User: A glutamate stands out on this target, following two isoleucines on a strand just before a lysine-rich helix. The protein is a RelE/StbE family addiction module toxin from Candidatus Nomurabacteria, or possibly one domain of it.

Target: MLSIIESKKYKKSLKLYMQNKNFDVSKLEKIIELIQKRIPLDAKYHDHKLKGQLEGIRECHIYPNILLLYKILDKELILLLVDIGSHPKFF

Starting antibody Fv: VH: QVQLKQSGAELVRPGASVKLSCKASGYTFTDHYLNWLKKRPGQGLEWIARILPGGPFIYYNENFKDKATLTAEKSSSNVYMQLSSLTSEDSAVYFCARLGDDDSPDDFEAIDVWGTGTTVTVSS VL: DIVMTQSQKFMSTSGGDRVSITCKTSQNVNDDLAWFQQKPGQSPKLLIYSAENRHTGVSDRFTGSGSGTEFIFTISYAQSEDLADYFCHQDLILPYTFGAGTKLELK

This is the structural model for those sequences.
Amino acid sequence: MLSIIESKKYKKSLKLYMQNKNFDVSKLEKIIELIQKRIPLDAKYHDHKLKGQLEGIRECHIYPNILLLYKILDKELILLLVDIGSHPKFF
Amino acid sequence: QVQLKQSGAELVRPGASVKLSCKASGYTFTDHYLNWLKKRPGQGLEWIARILPGGPFIYYNENFKDKATLTAEKSSSNVYMQLSSLTSEDSAVYFCARLGDDDSPDDFEAIDVWGTGTTVTVSS
Amino acid sequence: DIVMTQSQKFMSTSGGDRVSITCKTSQNVNDDLAWFQQKPGQSPKLLIYSAENRHTGVSDRFTGSGSGTEFIFTISYAQSEDLADYFCHQDLILPYTFGAGTKLELK
């Protein structure tokens, strides 16, 4: 089971989304639990690696329009939670 | 002026449950993570869990996920921790503590305010 | 879990001397390390955050240094009010962990 590191950007973004009444944080918690346990995400989450400047980072969809960016450091057994945001924030 | 007021000492029987409270004042309750910690005599502090009030819990220490349950009540600015199936190993002082942070360029983030602690004694 | 090791359980001072306490971590915690002071019957008090930054109102006699896996907390001129337990804390990697503490005592 991976140990978790939260970036400061992730924690700030989470605070903003938790103030949004339409954001169910339990969906995010379930996704993180699956990733932390190395359980493959269902196809509906559209989990994939990013390229270019975000190389090494993965994204998946908490909602169709809200992404979790994360990275797995395999040697260290760490799940790095990079950020939460909409597609335009990152691209 | 930030304060965390904790409920009074508890004397409980093995197998019972207890619910501890931590009332926040002097800041916007939903803007800061709040931690619970356990201190037994002769041992270092153990981190139990962290909550951002106003939503479901995000992170429990794996060692406490079947022992502790955190809830929050925004209207009263209270965070609660219920400890279940109590044993002598649960006898300790329990602290709530705020994670302070700001948006300044120096990016301050640290546990900056602690409650006074609640002593739980599980009688054998 | 990240193990936080304070090699000295006790340290003694005659007053006016320099005292240094080391905290070693089992993994790299960058600079996400804090130092706390706890006097008997009191709650912990934050002294140093982010390895080397003094918290507001903390005496400049207290300094922190280090990064990665080795950190040092220093009292430049120990005074009687500094007799307390001092412990390190990492808040980078969940679960957060604490050192067992170093008690500063009068010789």

How should I read the variants?

Expert: Every structure and binding verdict here comes from modelling, not measurement. H: and L: mark the binder's heavy and light chains, and unprefixed residues are the target's. Numbering is sequential along each chain. Each variant is compared with the baseline, the best design so far.

User: Does H:D102F with L:I93M move binding up, down or neither?

Expert: Down, by prediction. These substitutions put an aromatic ring in CDR-H3 and a flexible methionine in CDR-L3. Neither the start nor the variant settles into a reliable pose, so contacts cannot explain the drop.

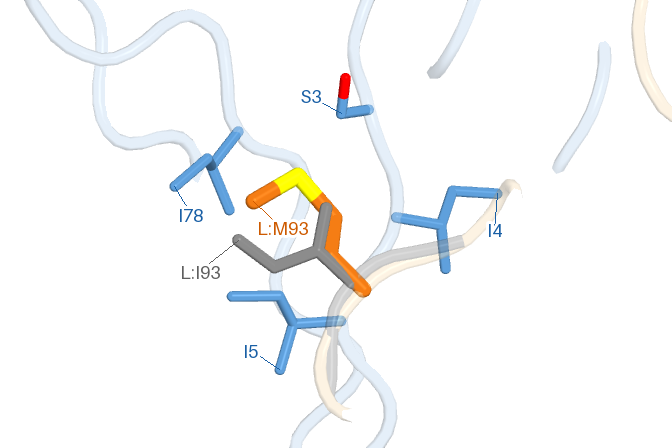
L:I93M near Ser3, Ile4, Ile5 and Ile78, with the old side chain gray, the new one orange and target residues blue. Here and below, any dashes link polar atoms that lie close in one sampled model; a bond that most other predictions lack is treated as absent in the text.

User: Is H:H32Y with H:R50N a better binder than the baseline?

Expert: No, it is predicted to be poorer. CDR-H1 gains a larger ring and CDR-H2 loses a positive charge, but the binder's placement remains uncertain.

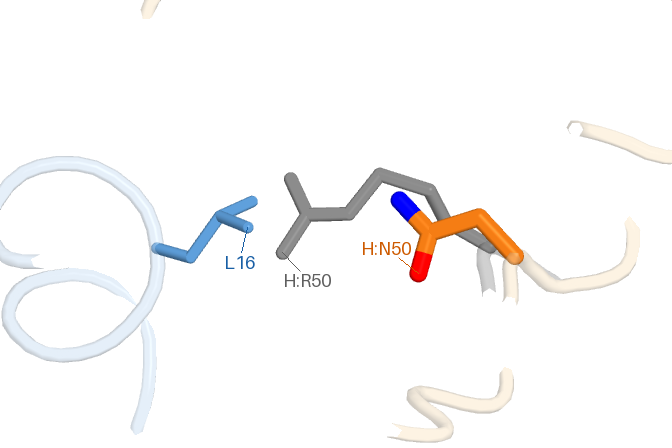
H:R50N near Leu16, with the old binder laid onto the new pose.

User: What does L:L92A with L:I93A do to binding?

Expert: It weakens predicted binding. Two hydrophobic CDR-L3 side chains shrink to methyl groups, again with no dependable pose to interpret.

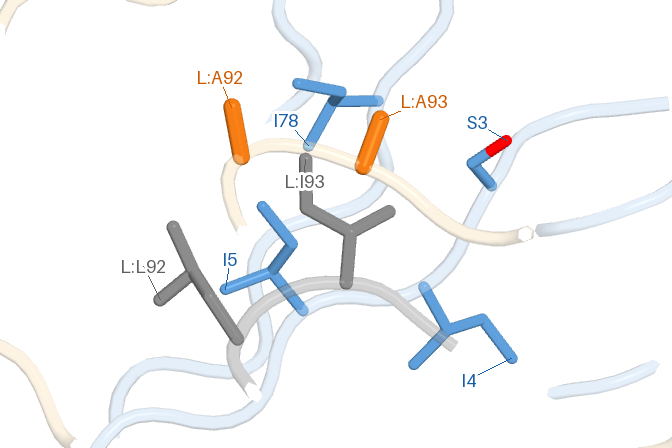
L:L92A and L:I93A near Ser3, Ile4, Ile5 and Ile78.

User: Is H:L52Y predicted to be the better binder?

Expert: Yes, predicted far better, and it becomes the baseline. A credible pose emerges, with H:Tyr52 in CDR-H2 lying against Lys15 and Met18 on the helix. A broad ring plausibly covers methionine and lysine's hydrocarbon stem better than leucine can.

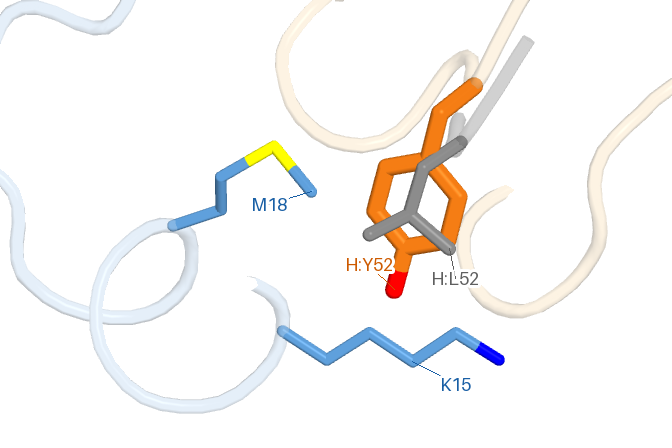
H:L52Y beside Lys15 and Met18.

User: Up, down or flat for H:Y33H with H:F108D?

Expert: Up in the model, so both carry forward. In CDR-H1, H:Tyr33 grazes Leu14, Lys15 and Met18, while histidine grazes only Lys15. Position 108 in CDR-H3 has no stable contact either way, and two salt bridges disappear, H:Asp101 to Lys15 and H:Asp107 to Lys8. The contacts leave the gain unexplained, though extra negative charge may suit this basic helix.

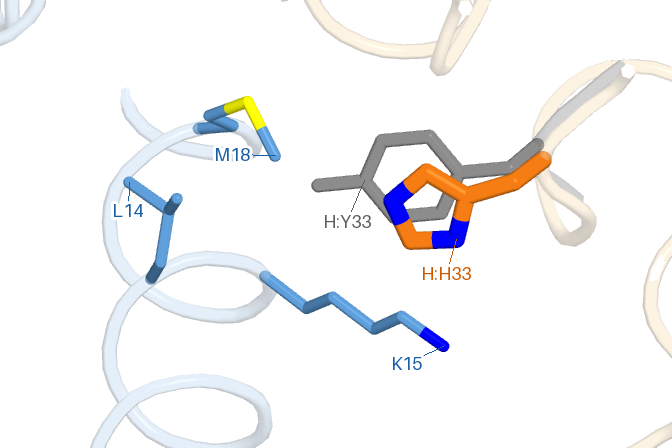
H:Y33H beside Leu14, Lys15 and Met18.

User: Does H:D102R with L:P95G beat the baseline?

Expert: No, it is expected to bind much more poorly. Neither residue at H:102 holds a contact, and glycine loses L:Pro95's light touch on Ser3. Framework H:Glu62 also leaves Met1, while H:Lys65 moves away from the like-charged Lys37. Arginine may be unwelcome near so many lysines, or glycine may loosen CDR-L3.

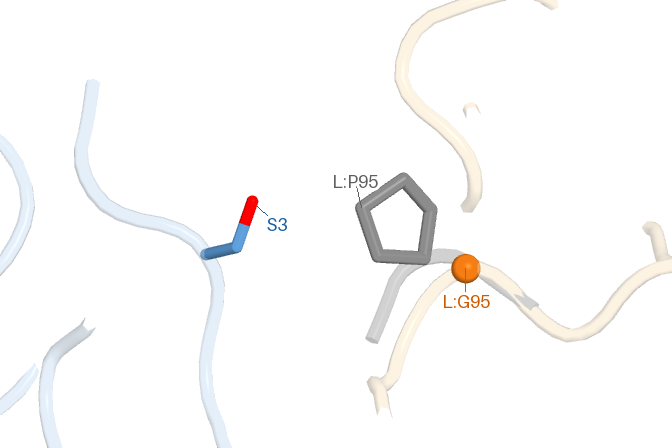
L:P95G near Ser3.

User: What effect does L:L94Y have?

Expert: It sharply weakens predicted binding. L:Leu94 in CDR-L3 makes a backbone-to-backbone hydrogen bond with Ile4 and rests against Ile4 and Glu6. With tyrosine the pose becomes unreliable, suggesting that the ring is too bulky to fit beside the strand.

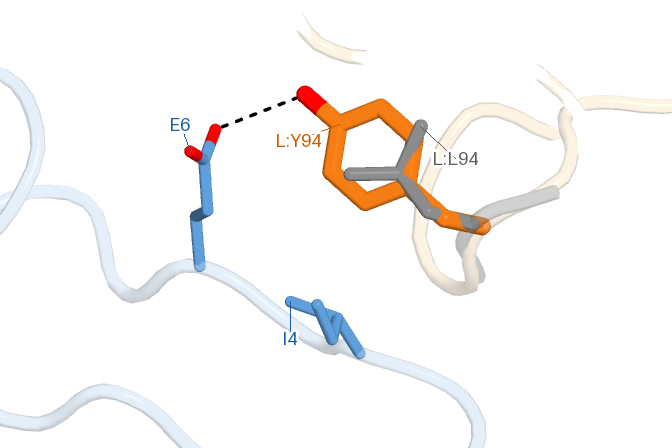
L:L94Y beside Ile4 and Glu6.

User: Is H:I58A predicted to bind better?

Expert: No, predicted worse. The backbone of H:Ile58 in CDR-H2 hydrogen-bonds to Glu29, which alanine only brushes. The branched side chain may help hold that backbone in position.

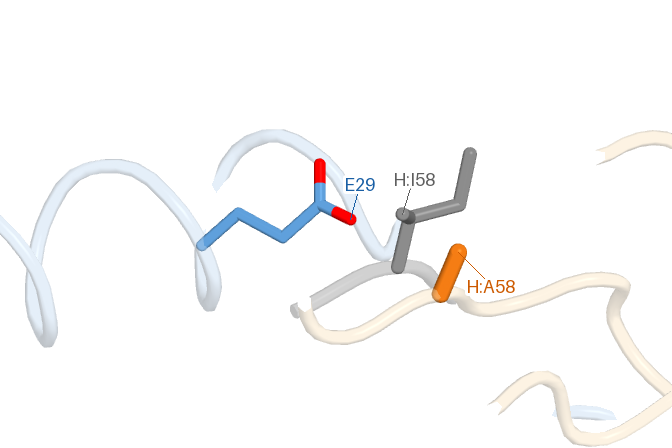
H:I58A beside Glu29.

User: Which way does H:Y59Q move binding?

Expert: Far down, in the prediction. H:Tyr59 in CDR-H2 rests on Ile4 and Gln36 and hydrogen-bonds to Gln36. Glutamine bonds to Glu6 instead, but loses that packing, and L:Leu94 slips off Glu6. Salt bridges from H:Asp101 to Lys15 and H:Asp108 to Lys8 appear, yet apparently cannot replace the ring.

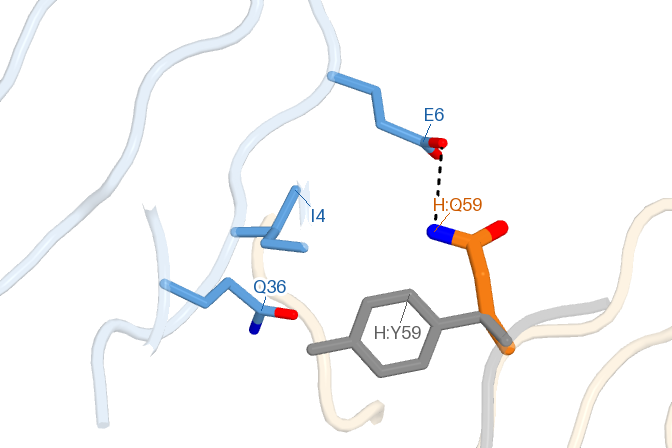
H:Y59Q among Ile4, Glu6 and Gln36.

User: Is L:Q27Y with L:L92F an improvement on the baseline?

Expert: No, it is modelled as a much poorer binder. In CDR-L1, tyrosine packs against Glu76 and Ile78, which glutamine only skims. Position L:92 stays on Ile5, and H:Asp101 pairs with Lys15. These added contacts do not account for the loss.

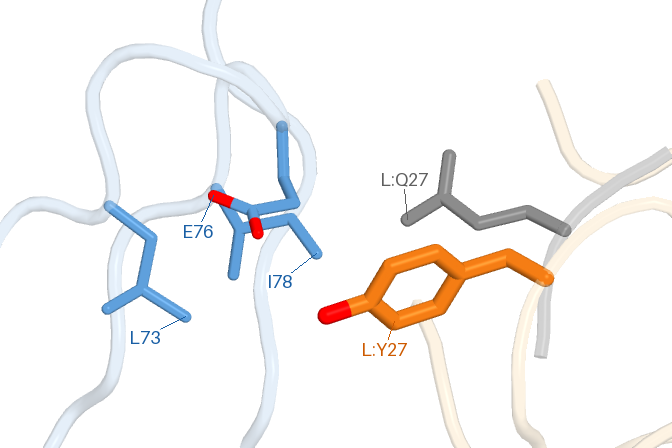
L:Q27Y near Leu73, Glu76 and Ile78.

User: What does H:F57H do?

Expert: It weakens computed binding. H:Phe57 in CDR-H2 nestles among Leu14, Met18, Val25, Leu28 and Glu29, a largely hydrophobic helical patch. Histidine adds a hydrogen bond to Glu29 but loses both leucines, so nonpolar coverage seems to matter more here.

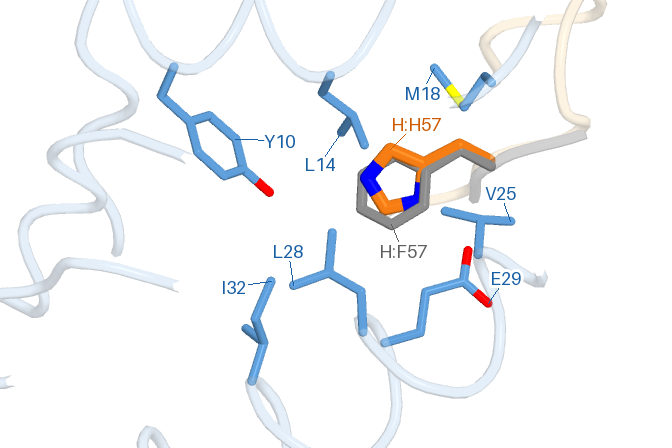
H:F57H among Leu14, Met18, Val25, Leu28 and Glu29.

User: Is H:D102Y with L:I93M predicted to be better?

Expert: No, predicted worse. Tyrosine, like aspartate, finds no lasting partner at H:102. Methionine extends L:93's reach from Ile5 to Ser3 and Ile78, and H:Asp101 and H:Asp107 pair with Lys15 and Lys12. However, L:Leu94 loses its packing on Glu6. That shift or the missing negative charge could be responsible.

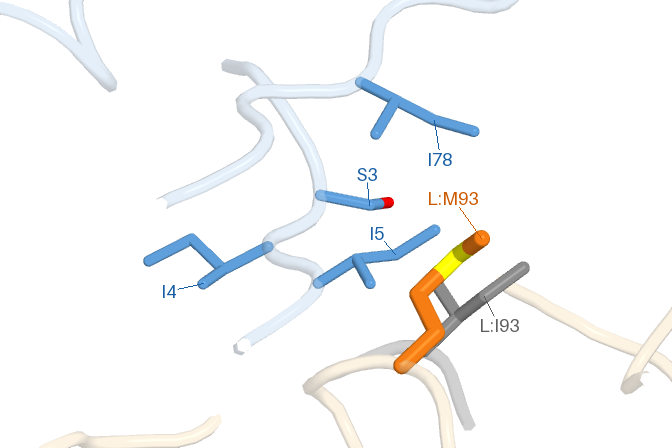
L:I93M beside Ser3, Ile4, Ile5 and Ile78.

User: Up, down or flat with H:P56R and H:D102F?

Expert: Steeply down, by prediction. H:Pro56 in CDR-H2 skims Val25 and Glu29, whereas arginine skims only Glu29, forming no salt bridge. H:Phe102 makes no stable contact, though H:Asp107 pairs with Lys12. The contacts explain little, but both substitutions make the binder more positive, which may suit this target poorly.

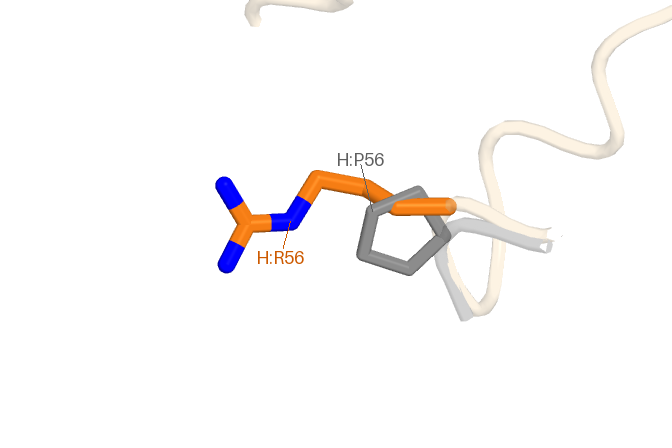
H:P56R, with no target residue close enough to be drawn.

User: Does H:P56G with L:L94K outdo the baseline?

Expert: No, its predicted binding is far poorer. The model no longer places the binder confidently, leaving neither the light contacts at H:56 nor the strand pairing at L:94 established. Lysine might seem a partner for Glu6, but it also puts a charge where leucine covers Ile4.

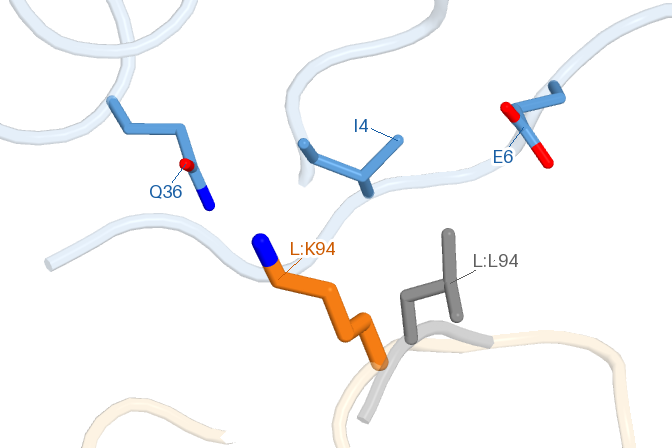
L:L94K near Ile4, Glu6 and Gln36, with the variant laid onto the earlier design's pose.

User: What does H:P56G with L:L94I do to binding?

Expert: It strengthens predicted binding, and both substitutions join the baseline. Glycine skims Val25 and Glu29 as proline does, and isoleucine keeps the backbone bond to Ile4 and the packing on Ile4 and Glu6. H:Phe57 trades Met18 for Ile32, while H:Tyr59 now packs against Glu6 and hydrogen-bonds to it.

Isoleucine favors strand geometry and glycine may let CDR-H2 settle, but their shares of the gain cannot be separated. Since the previous variant also has H:Gly56, its failure points to the lysine.

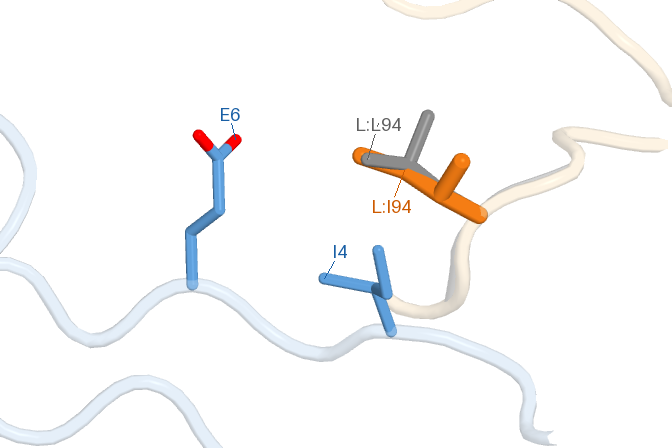
L:L94I beside Ile4 and Glu6.

User: Is H:Y59G predicted to be the stronger binder?

Expert: No, predicted far worse. Glycine removes the ring that lies on Ile4 and Glu6 and the hydroxyl that can bond to Glu6. No trustworthy pose remains, suggesting that this tyrosine is an anchor.

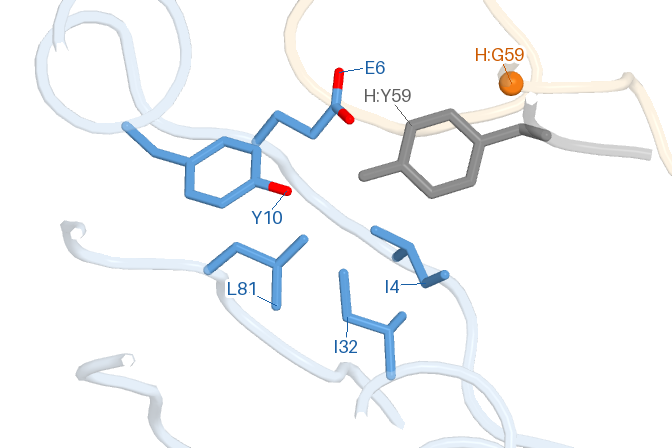
H:Y59G near Ile4, Glu6, Tyr10, Ile32 and Leu81.

User: Where does H:R50M with H:I58N take binding?

Expert: A long way down in the model. The baseline has a salt bridge from H:Arg50 to Glu6 and a backbone bond from H:Ile58 to Glu29, while the variant's pose is uncertain. Methionine cannot pair with a charge and asparagine may reshape the loop, so either could contribute.

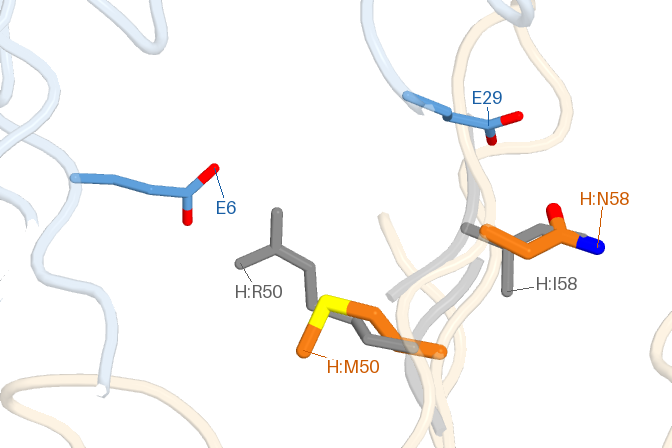
H:R50M and H:I58N near Glu6 and Glu29, with the variant laid onto the earlier design's pose.

User: Is H:Y59H with L:L92F better than the baseline?

Expert: No, it is expected to be much poorer. Histidine only brushes Ile4 and Glu6, losing tyrosine's hydrogen bond. L:Phe92 stays on Ile5, and H:Asp101 replaces H:Asp102 as a partner for Lys15. The shorter ring at H:59 is a likely cause, although L:L92F is never tested alone.

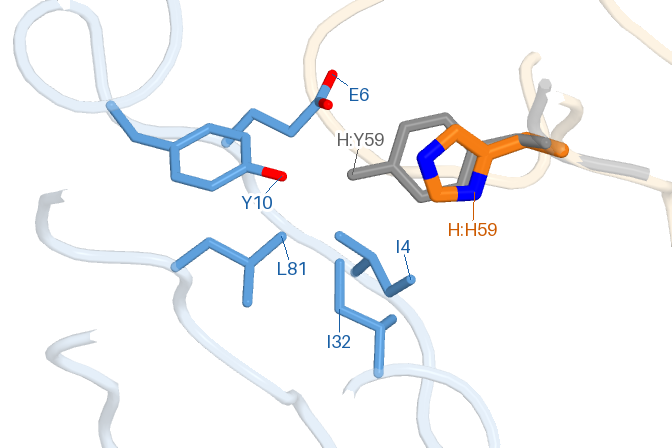
H:Y59H near Ile4, Glu6, Tyr10, Ile32 and Leu81.

User: Which design comes out best overall?

Expert: The one carrying H:Y33H, H:L52Y, H:P56G, H:F108D and L:L94I. It is predicted to bind far better than the start, with a confidently modelled interface.

Final sequence: VH: QVQLKQSGAELVRPGASVKLSCKASGYTFTDHHLNWLKKRPGQGLEWIARIYPGGGFIYYNENFKDKATLTAEKSSSNVYMQLSSLTSEDSAVYFCARLGDDDSPDDDEAIDVWGTGTTVTVSS VL: DIVMTQSQKFMSTSGGDRVSITCKTSQNVNDDLAWFQQKPGQSPKLLIYSAENRHTGVSDRFTGSGSGTEFIFTISYAQSEDLADYFCHQDLIIPYTFGAGTKLELK

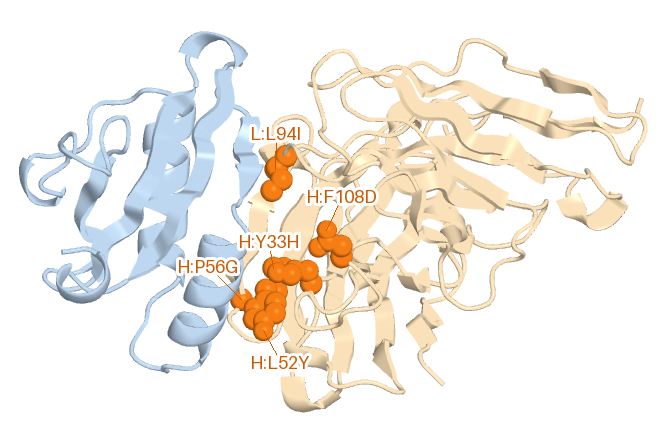
The whole final complex, with the target pale blue, the binder pale orange and side chains that differ from the start shown as orange spheres.

User: So what does this target want from a binder?

Expert: On the strand, the predictions favor aliphatic CDR-L3 residues: L:Leu92 and L:Ile93 against Ile5, and L:Ile94 pairing its backbone with Ile4. Glu6 takes a salt bridge from H:Arg50 and both packing and a hydrogen bond from H:Tyr59.

On the helices, they favor aromatic rings, with H:Tyr52 over Lys15 and Met18, and H:Phe57 among Leu14, Val25, Leu28 and Ile32. H:Ile58 beside it offers its backbone to Glu29. Acidic CDR-H3 residues meet the lysines: H:Asp108 pairs with Lys8, H:Asp102 with Lys15, and H:Glu109 with Lys11 and Lys15. From the framework, H:Glu62 rests on Met1 and H:Lys65 pairs with Glu33.

The predictions disfavor tyrosine or lysine at L:94 and smaller residues at H:57, H:58 or H:59. Every variant replacing H:Asp102 or H:Arg50 also fares worse, though always alongside another substitution. Above all, they argue against giving up well-fitted packing for an extra hydrogen bond or salt bridge.